The target is the N-terminal domain-containing protein of a PadR-type transcription regulator from Chloroflexota. The site is a largely helical surface where exposed nonpolar side chains lie among charged and polar ones, with loops at its edges. Every structure and binding outcome described here was predicted by computer, and none was measured.

Target sequence: MMNELLVLGLLMHWPLHAYRLAKIANNILGPTGNISRGTLSGLLAKLEQSGLVTEAASSEAPFPSDRPSRVLAITPAGRERFLQLMLDTPSHLDIPRFHMKALHLEFLPAEQQLFLIEHFLLACQSFIRDKQAEVHRFGADAEKHVHINDTFSEGVQAFMRLKIEQMQLEITWGQALRDRVVGRLHRESLP

The starting binder was a 64-residue minibinder with an N-terminal loop and two helices: YIGYPSPRQQRAGPRLFRRAIRRAKREHRESGDGSEETFDRLLDAALADAWAELERLVEEERAA

Predicted starting complex, target first:
Amino acid sequence: MMNELLVLGLLMHWPLHAYRLAKIANNILGPTGNISRGTLSGLLAKLEQSGLVTEAASSEAPFPSDRPSRVLAITPAGRERFLQLMLDTPSHLDIPRFHMKALHLEFLPAEQQLFLIEHFLLACQSFIRDKQAEVHRFGADAEKHVHINDTFSEGVQAFMRLKIEQMQLEITWGQALRDRVVGRLHRESLP
Amino acid sequence: YIGYPSPRQQRAGPRLFRRAIRRAKREHRESGDGSEETFDRLLDAALADAWAELERLVEEERAA
Repeated sequence: MMNELLVLGLLMHWPLHAYRLAKIANNILGPTGNISRGTLSGLLAKLEQSGLVTEAASSEAPFPSDRPSRVLAITPAGRERFLQLMLDTPSHLDIPRFHMKALHLEFLPAEQQLFLIEHFLLACQSFIRDKQAEVHRFGADAEKHVHINDTFSEGVQAFMRLKIEQMQLEITWGQALRDRVVGRLHRESLP
Repeated sequence: YIGYPSPRQQRAGPRLFRRAIRRAKREHRESGDGSEETFDRLLDAALADAWAELERLVEEERAA
């Protein structure tokens, strides 16, 4: 699950008070993806029961909490699960999942980072090609159908073009990620 | 859309990319041209070969 990847990924960096974990996660997810405290508590309980997360000493958390809360740390099994989630490949383009992975690429070897990024870019490019063809087909078909008025046809085509523009922005962002990995590899190649 | 339908294919992609990165670093050092542009070109060529190899492996698995 995407929430599992986010939580384990944050705990890969530091042990965290549960309250602080919720605050950081919600800053990352933004207003449309917020995790309620009840949902997060349920997820953390499941992760603890599975041995992926454990309670840690309060001194191990580098960030204070405004409220009393347990400090949680990832276990060796939790790190293994995190890496599995990072490396899985969905059967379809999953933009939000890749966004979550992109926050934690540093935990992967460079070849895995680059492979994930290039796979994402190819999927985005394929989406654009398919959508551009779909817009052309819809426009041609709409001109020939008496039941499709111009306002509806224009609205559908505009919506499809919006999706193309959104995907182009994903490509621009993913290229920036790729450039950073390539830049590190270039520096490693210098004497 | 490119996917990873099996665990073997999921391992092959990063492995082929590791080989491509090693090749690009070696060729970059041997070229005597330390520019990022030269490294990018060498890496792009090596990754293109890695993708072609991956596609071939996927096709072979489907044919079996």

In the starting model, the binder's F17, I21 and W51 lay against the target's stretch from E111 to L122, while its K25, H28, R29 and F39 gathered around the target's C-terminal end. Throughout, residues numbered up to 64 belong to the binder and higher numbers to the target. Each trial was made from, and compared with, the best design so far, called the baseline.

Trial 1 was K25Y, in the first helix. The lysine formed a salt bridge with the target's E188, packed against S189 and shared a backbone hydrogen bond with it. The variant ranked far lower. It had no reliable predicted pose, so the tyrosine's contacts could not be read. Losing the positive charge, or fitting a rigid ring in place of a flexible chain, may have unsettled this end of the interface.

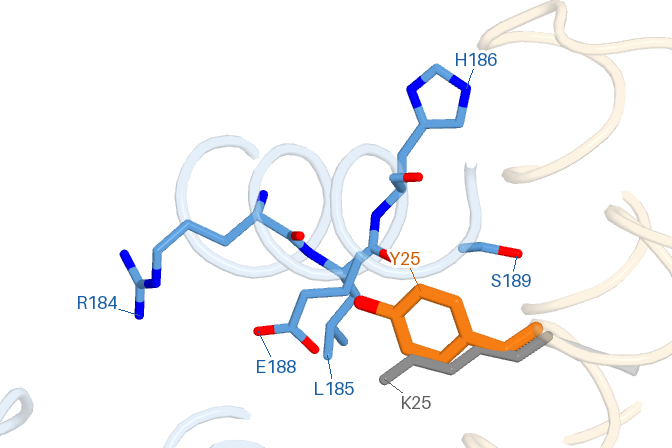
K25Y, with the variant laid onto the earlier pose near the target's E188 and S189, showing the old side chain in gray, the new one in orange and target residues in blue. Throughout, dashed lines are the polar contacts of just the one model drawn; the text goes by what most predictions agree on, which may be fewer bonds.

In trial 2, L47I changed a second-helix leucine that only grazed the target's L114, E118 and R178. Predicted binding was essentially unchanged. Isoleucine packed against L114 and E118, but rearranging a nonpolar side chain of the same size apparently offered little. The baseline kept its leucine.

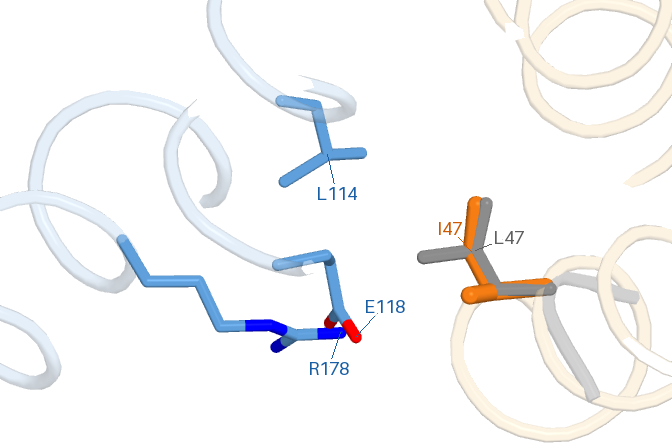
L47I beside the target's L114, E118 and R178.

Trial 3, I21R, replaced a first-helix isoleucine resting on the target's E111, L114 and L185. Computed binding went down. Arginine made a salt bridge with E111 and a hydrogen bond to S189, and still touched L185, but it left L114. The pose shifted, and the binder's R18 and K25 lost their salt bridges to E111 and E188. The new charge pair thus seems to have come at the expense of existing ones and of nonpolar packing.

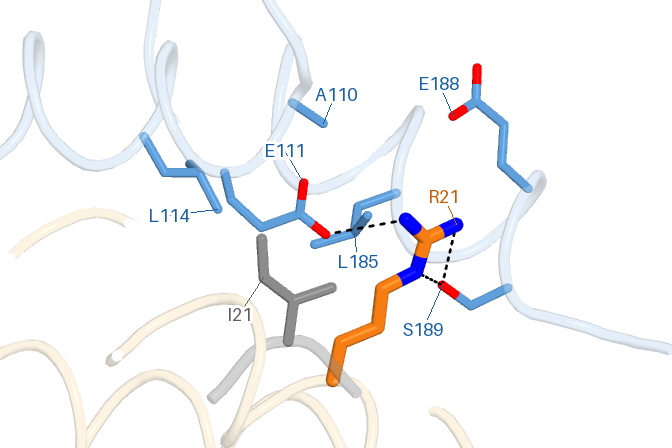
I21R among the target's E111, L114, L185 and S189.

Trial 4 made P5L in the N-terminal loop, where the proline had no consistent contact with the target. The swap was predicted to boost binding and entered the baseline. Leucine packed against the target's F115, while the binder's neighboring Y4 left H119 and picked up S91. Covering more of an exposed aromatic ring probably helped, and removing proline's backbone constraint may have let the loop settle differently.

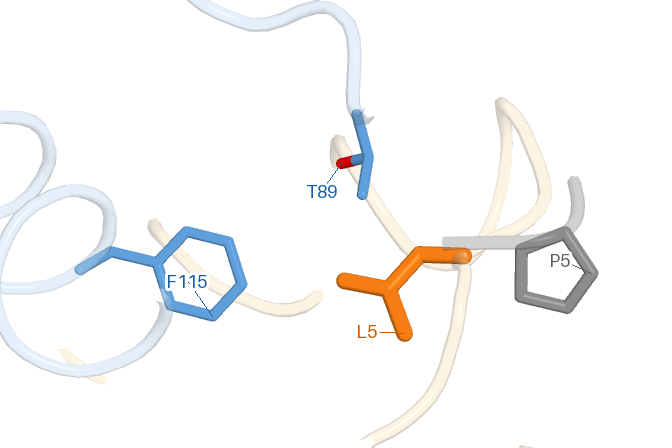
P5L near the target's T89 and F115.

Trial 5 combined two loop swaps, Y4A/G34L. The tyrosine lay against the target's S91, and the glycine made a backbone hydrogen bond to H186. The pair was predicted to be tolerated, with no gain, and was not kept. Both contacts survived, and leucine also reached the target's L190 and P191. Packing on a chain end may be worth little, although opposing effects of the two swaps could also have canceled.

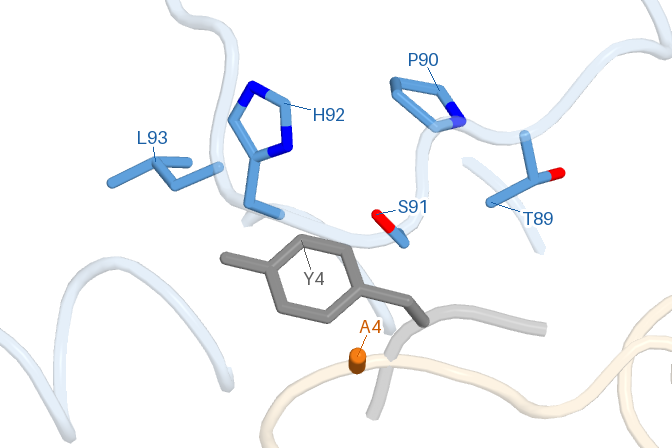
Y4A beside the target's T89, P90 and S91.

Trial 6 tested Y4I alone, again replacing the ring that touched the target's S91. It ranked about level with the baseline, which stayed as it was. Isoleucine held the S91 contact, though the binder's I2 slipped off L122. This loop contact did not appear to need an aromatic side chain.

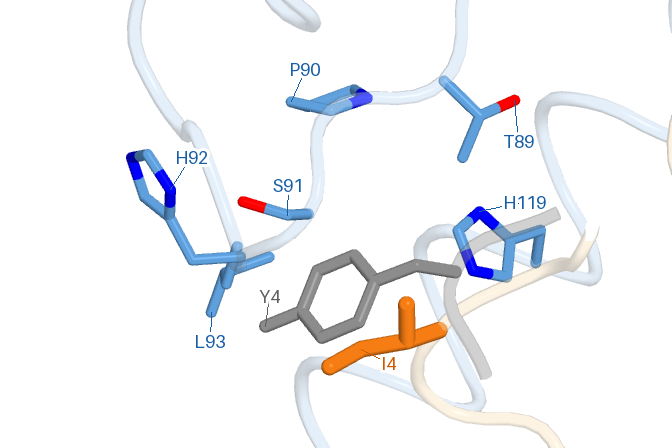
Y4I near the target's T89, S91 and H92.

In trial 7, L43F enlarged a second-helix residue that packed on the target's V182. Predicted binding was reduced. Phenylalanine touched L114 as well as V182, and the binder's I21 and L47 gained contacts with A110 and E118, but W51 came away from F115 and I2 from L122. The larger ring may have nudged the helices out of their earlier fit, so that extra contacts here cost useful ones elsewhere.

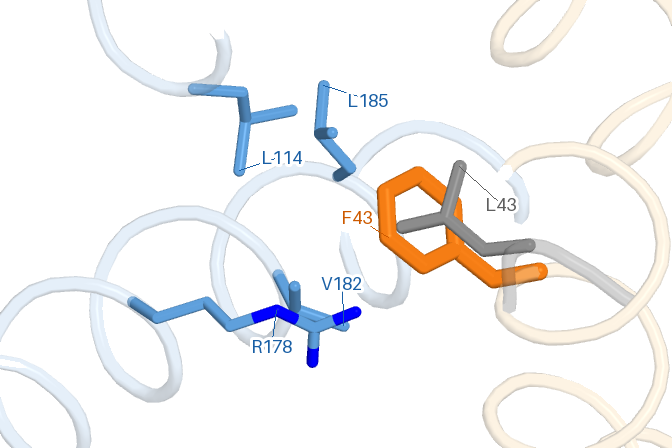
L43F with the target's L114, V182 and L185.

Trial 8 paired F17L/K25R in the first helix. The phenylalanine spanned the target's E111, L114, F115 and E118, and the lysine engaged E188 and S189. Computed binding went down sharply. Leucine reached only L114 and F115. Arginine kept the E188 salt bridge and the packing on S189 but lacked the backbone hydrogen bond, and the binder's F39 lost hold of V182 and S189. Either swap could have been responsible, but preserving the charge at position 25 was not enough to protect this variant.

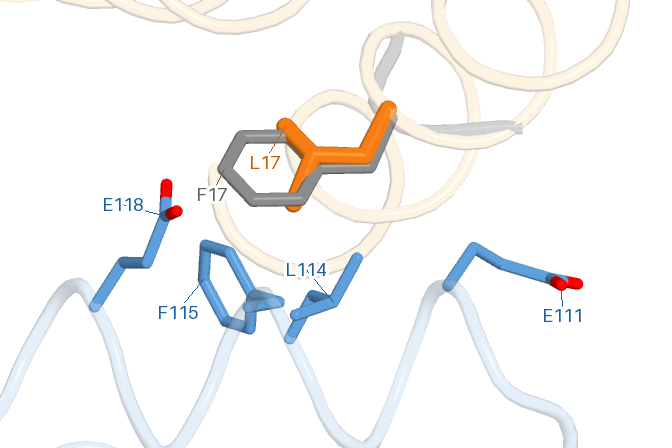
F17L against the target's E111, L114, F115 and E118.

Trial 9 was Y4F/L43M, changing the residues that touched the target's S91 and V182, respectively. The design ranked lower. Phenylalanine stayed on S91 and methionine reached both V182 and L185, while the binder's K25 lost its backbone hydrogen bond to S189 and I2 left L122. Given the earlier tolerance at position 4, suspicion falls on methionine, perhaps a poorer fit than leucine, but it was never tested alone.

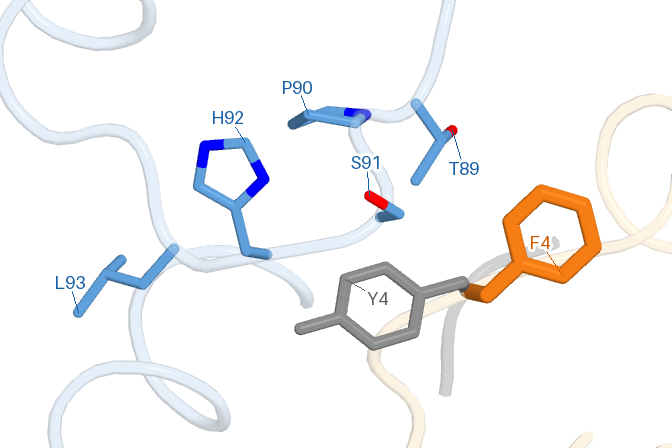
Y4F near the target's T89, P90 and S91.

Trial 10, F39R, replaced a second-helix ring that lay across the target's V182, L185, H186 and S189. It was predicted to diminish binding greatly. Arginine touched only H186, through packing and a hydrogen bond. The binder's K25 also lost its salt bridge and backbone hydrogen bond, and I21 left L114. The ring probably both covered a nonpolar patch and steadied its neighbors, jobs for which a flexible, charged chain is poorly suited.

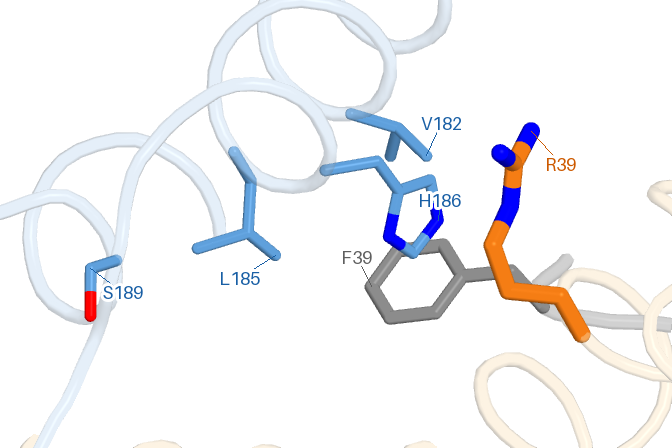
F39R facing the target's V182, L185, H186 and S189.

Trial 11 introduced I2T in the N-terminal loop, where isoleucine packed on the target's L122. Predicted binding was about the same, and the swap was not adopted. Threonine merely brushed S126, but the binder's Y1 took over L122 and also packed against and hydrogen-bonded to H119. The loop seems to have compensated by presenting a different residue.

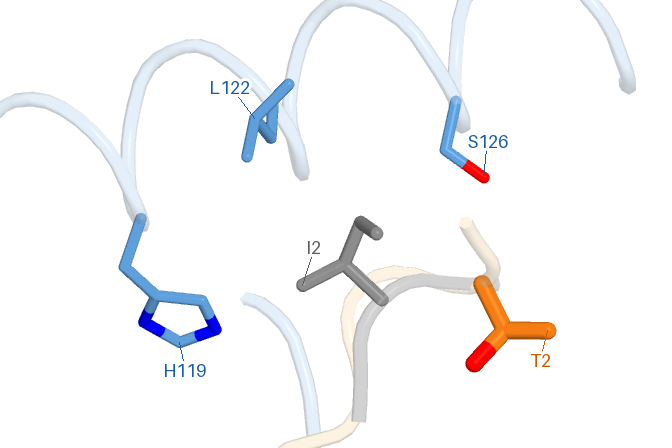
I2T near the target's H119, L122 and S126.

Trial 12 combined F39L/L47K in the second helix. The phenylalanine covered the target's V182, L185, H186 and S189, whereas the leucine lightly touched L114, E118 and R178. The pair was predicted to be severely damaging. L39 retained only L185 and H186, and the binder's K25 and H28 lost their hydrogen bonds to S189. K47 packed on L114 and formed a salt bridge with E118, but sat close to the like-charged R178. Reduced coverage at position 39 would echo trial 10, though charge repulsion could have contributed too.

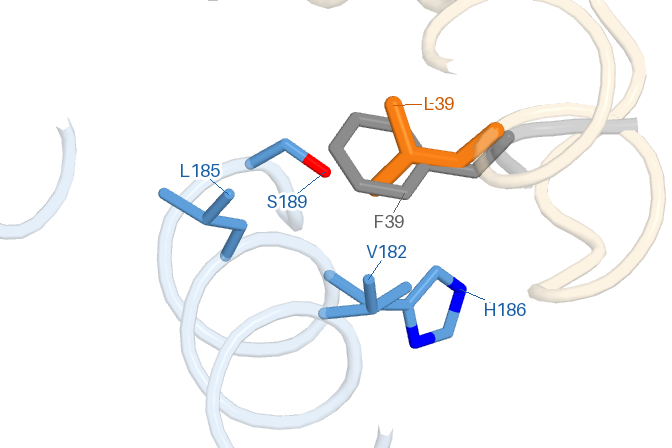
F39L beside the target's V182, L185, H186 and S189.

In trial 13, E36K reversed the charge of a second-helix residue packed against the target's H186. Predicted binding was improved, and lysine joined L5 in the baseline. It too simply packed on H186, so the contacts do not explain the gain. A longer-range attraction to the target's acidic D179 is conceivable, but no salt bridge appeared.

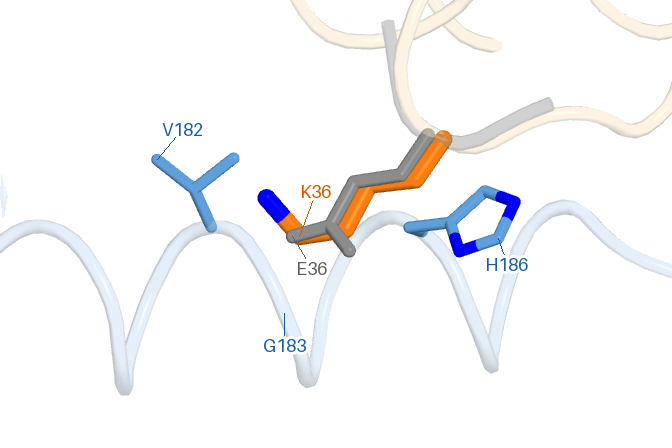
E36K near the target's V182, G183 and H186.

Trial 14, I2L, returned to the loop isoleucine on the target's L122. Computed binding held steady, leaving the baseline in place. Leucine made the same contact, consistent with a position that was not particular about side-chain shape.

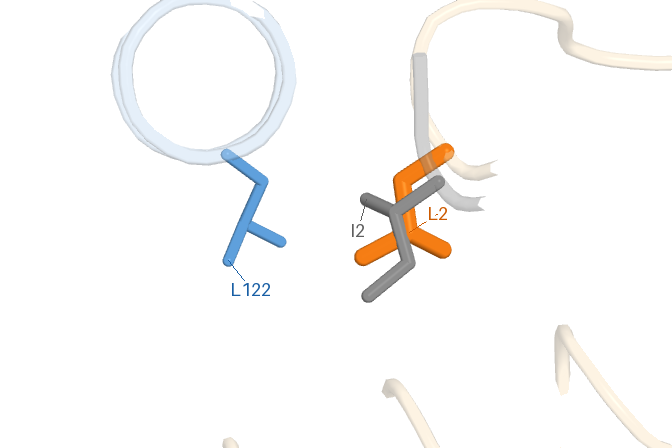
I2L next to the target's L122.

Trial 15 made K36R, replacing the lysine that rested on the target's H186. The variant ranked about the same and was set aside. Arginine formed a salt bridge with D179, packed on V182 and H186, and made a backbone hydrogen bond to H186. These additions brought no clear benefit, perhaps because exposed polar groups give up favorable interactions with water in order to pair.

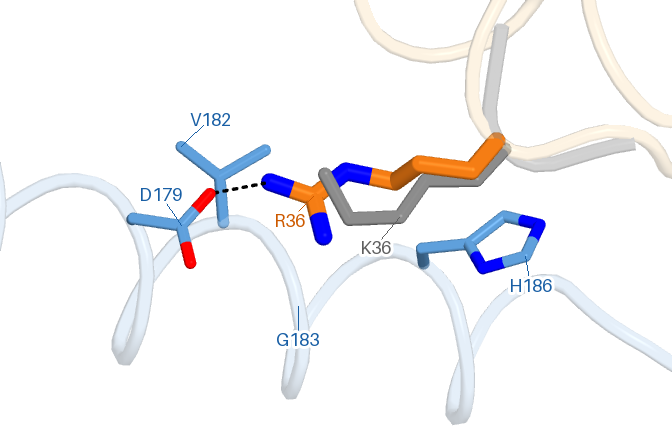
K36R with the target's D179, V182 and H186.

Trial 16 was P14F/K36R. The proline, in the first helix, touched the target's Q112 and F115, and the lysine touched H186. Together the swaps were predicted to be advantageous, and both were carried forward. Phenylalanine kept the proline's partners and extended to L87. Arginine made its trial 15 contacts plus a hydrogen bond to the D179 backbone. In the binder's loop, Y1 replaced I2 on L122 and reached A123, while Y4 touched T89. Since K36R alone had been neutral on the same baseline, the wider nonpolar coverage by F14 was the likelier source of the gain.

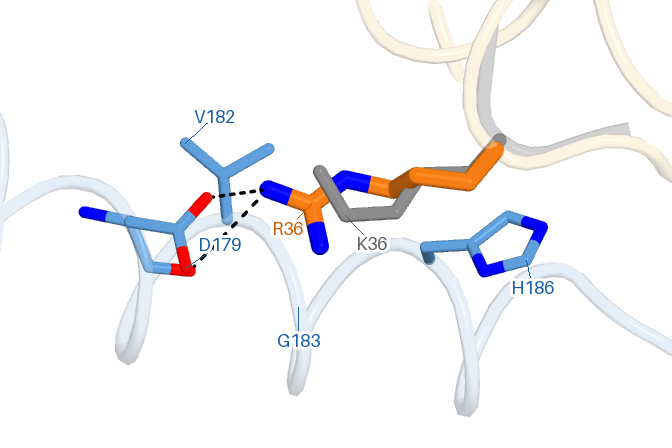
K36R, as made in trial 16, near the target's D179, V182 and H186.

Trial 17 combined S6R/R36E. The loop serine barely reached the target's T89, while the arginine engaged D179, V182 and H186. Predicted binding was roughly unchanged, and neither swap was kept. R6 remained marginal at T89, E36 packed only on H186, and the binder's Y4 traded T89 and P90 for H92. Unless S6R masked a loss, positive charge at position 36 was dispensable in this background, which cautions against a simple electrostatic reading of trial 13.

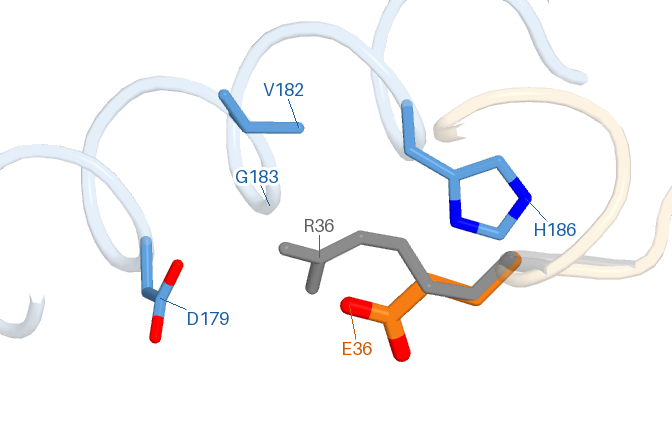
R36E near the target's D179, V182 and H186.

The best design overall came from trial 16 and differed from the start by P5L/P14F/E36R. It ranked far higher than the starting binder, and its interface was predicted with confidence.

Final sequence: YIGYLSPRQQRAGFRLFRRAIRRAKREHRESGDGSRETFDRLLDAALADAWAELERLVEEERAA

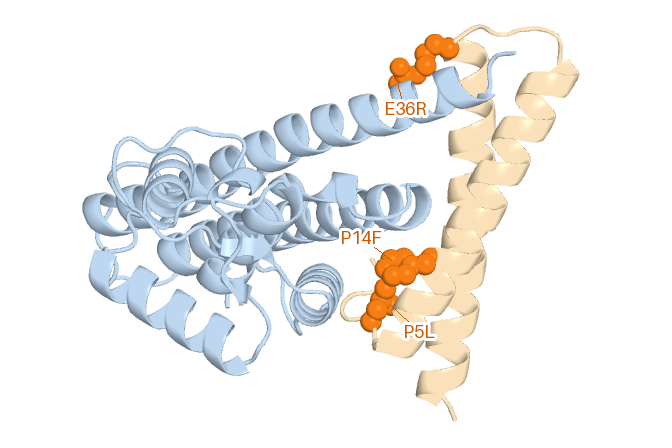
The final complex, with the target in pale blue, the binder in pale orange and the side chains that differ from the start as orange spheres.

For this target, the predictions favor nonpolar coverage of two neighboring patches. Around the target's L87, L114 and F115, they favor leucine at binder position 5 and, on less direct evidence, phenylalanine at 14, alongside the retained F17 and W51, the latter never varied. Around the target's V182, L185 and H186, they favor the broad ring of F39 and leucine at 43, with nonpolar I21 bridging the patches. At the rim, they favor lysine at 25, paired with the target's E188 and hydrogen-bonded to S189. Lysine or arginine suits position 36, though the need for that charge is uncertain, and positions 2 and 4 accept varied side chains.

The predictions argue against arginine at 21 or 39, aromatic bulk at 25 or 43 and, more tentatively, smaller side chains at 17 or 39 or a positive charge at 47 beside the target's R178. Above all, they favor adding nonpolar contact where it leaves the existing packing and the hydrogen bonds to the target's S189 undisturbed.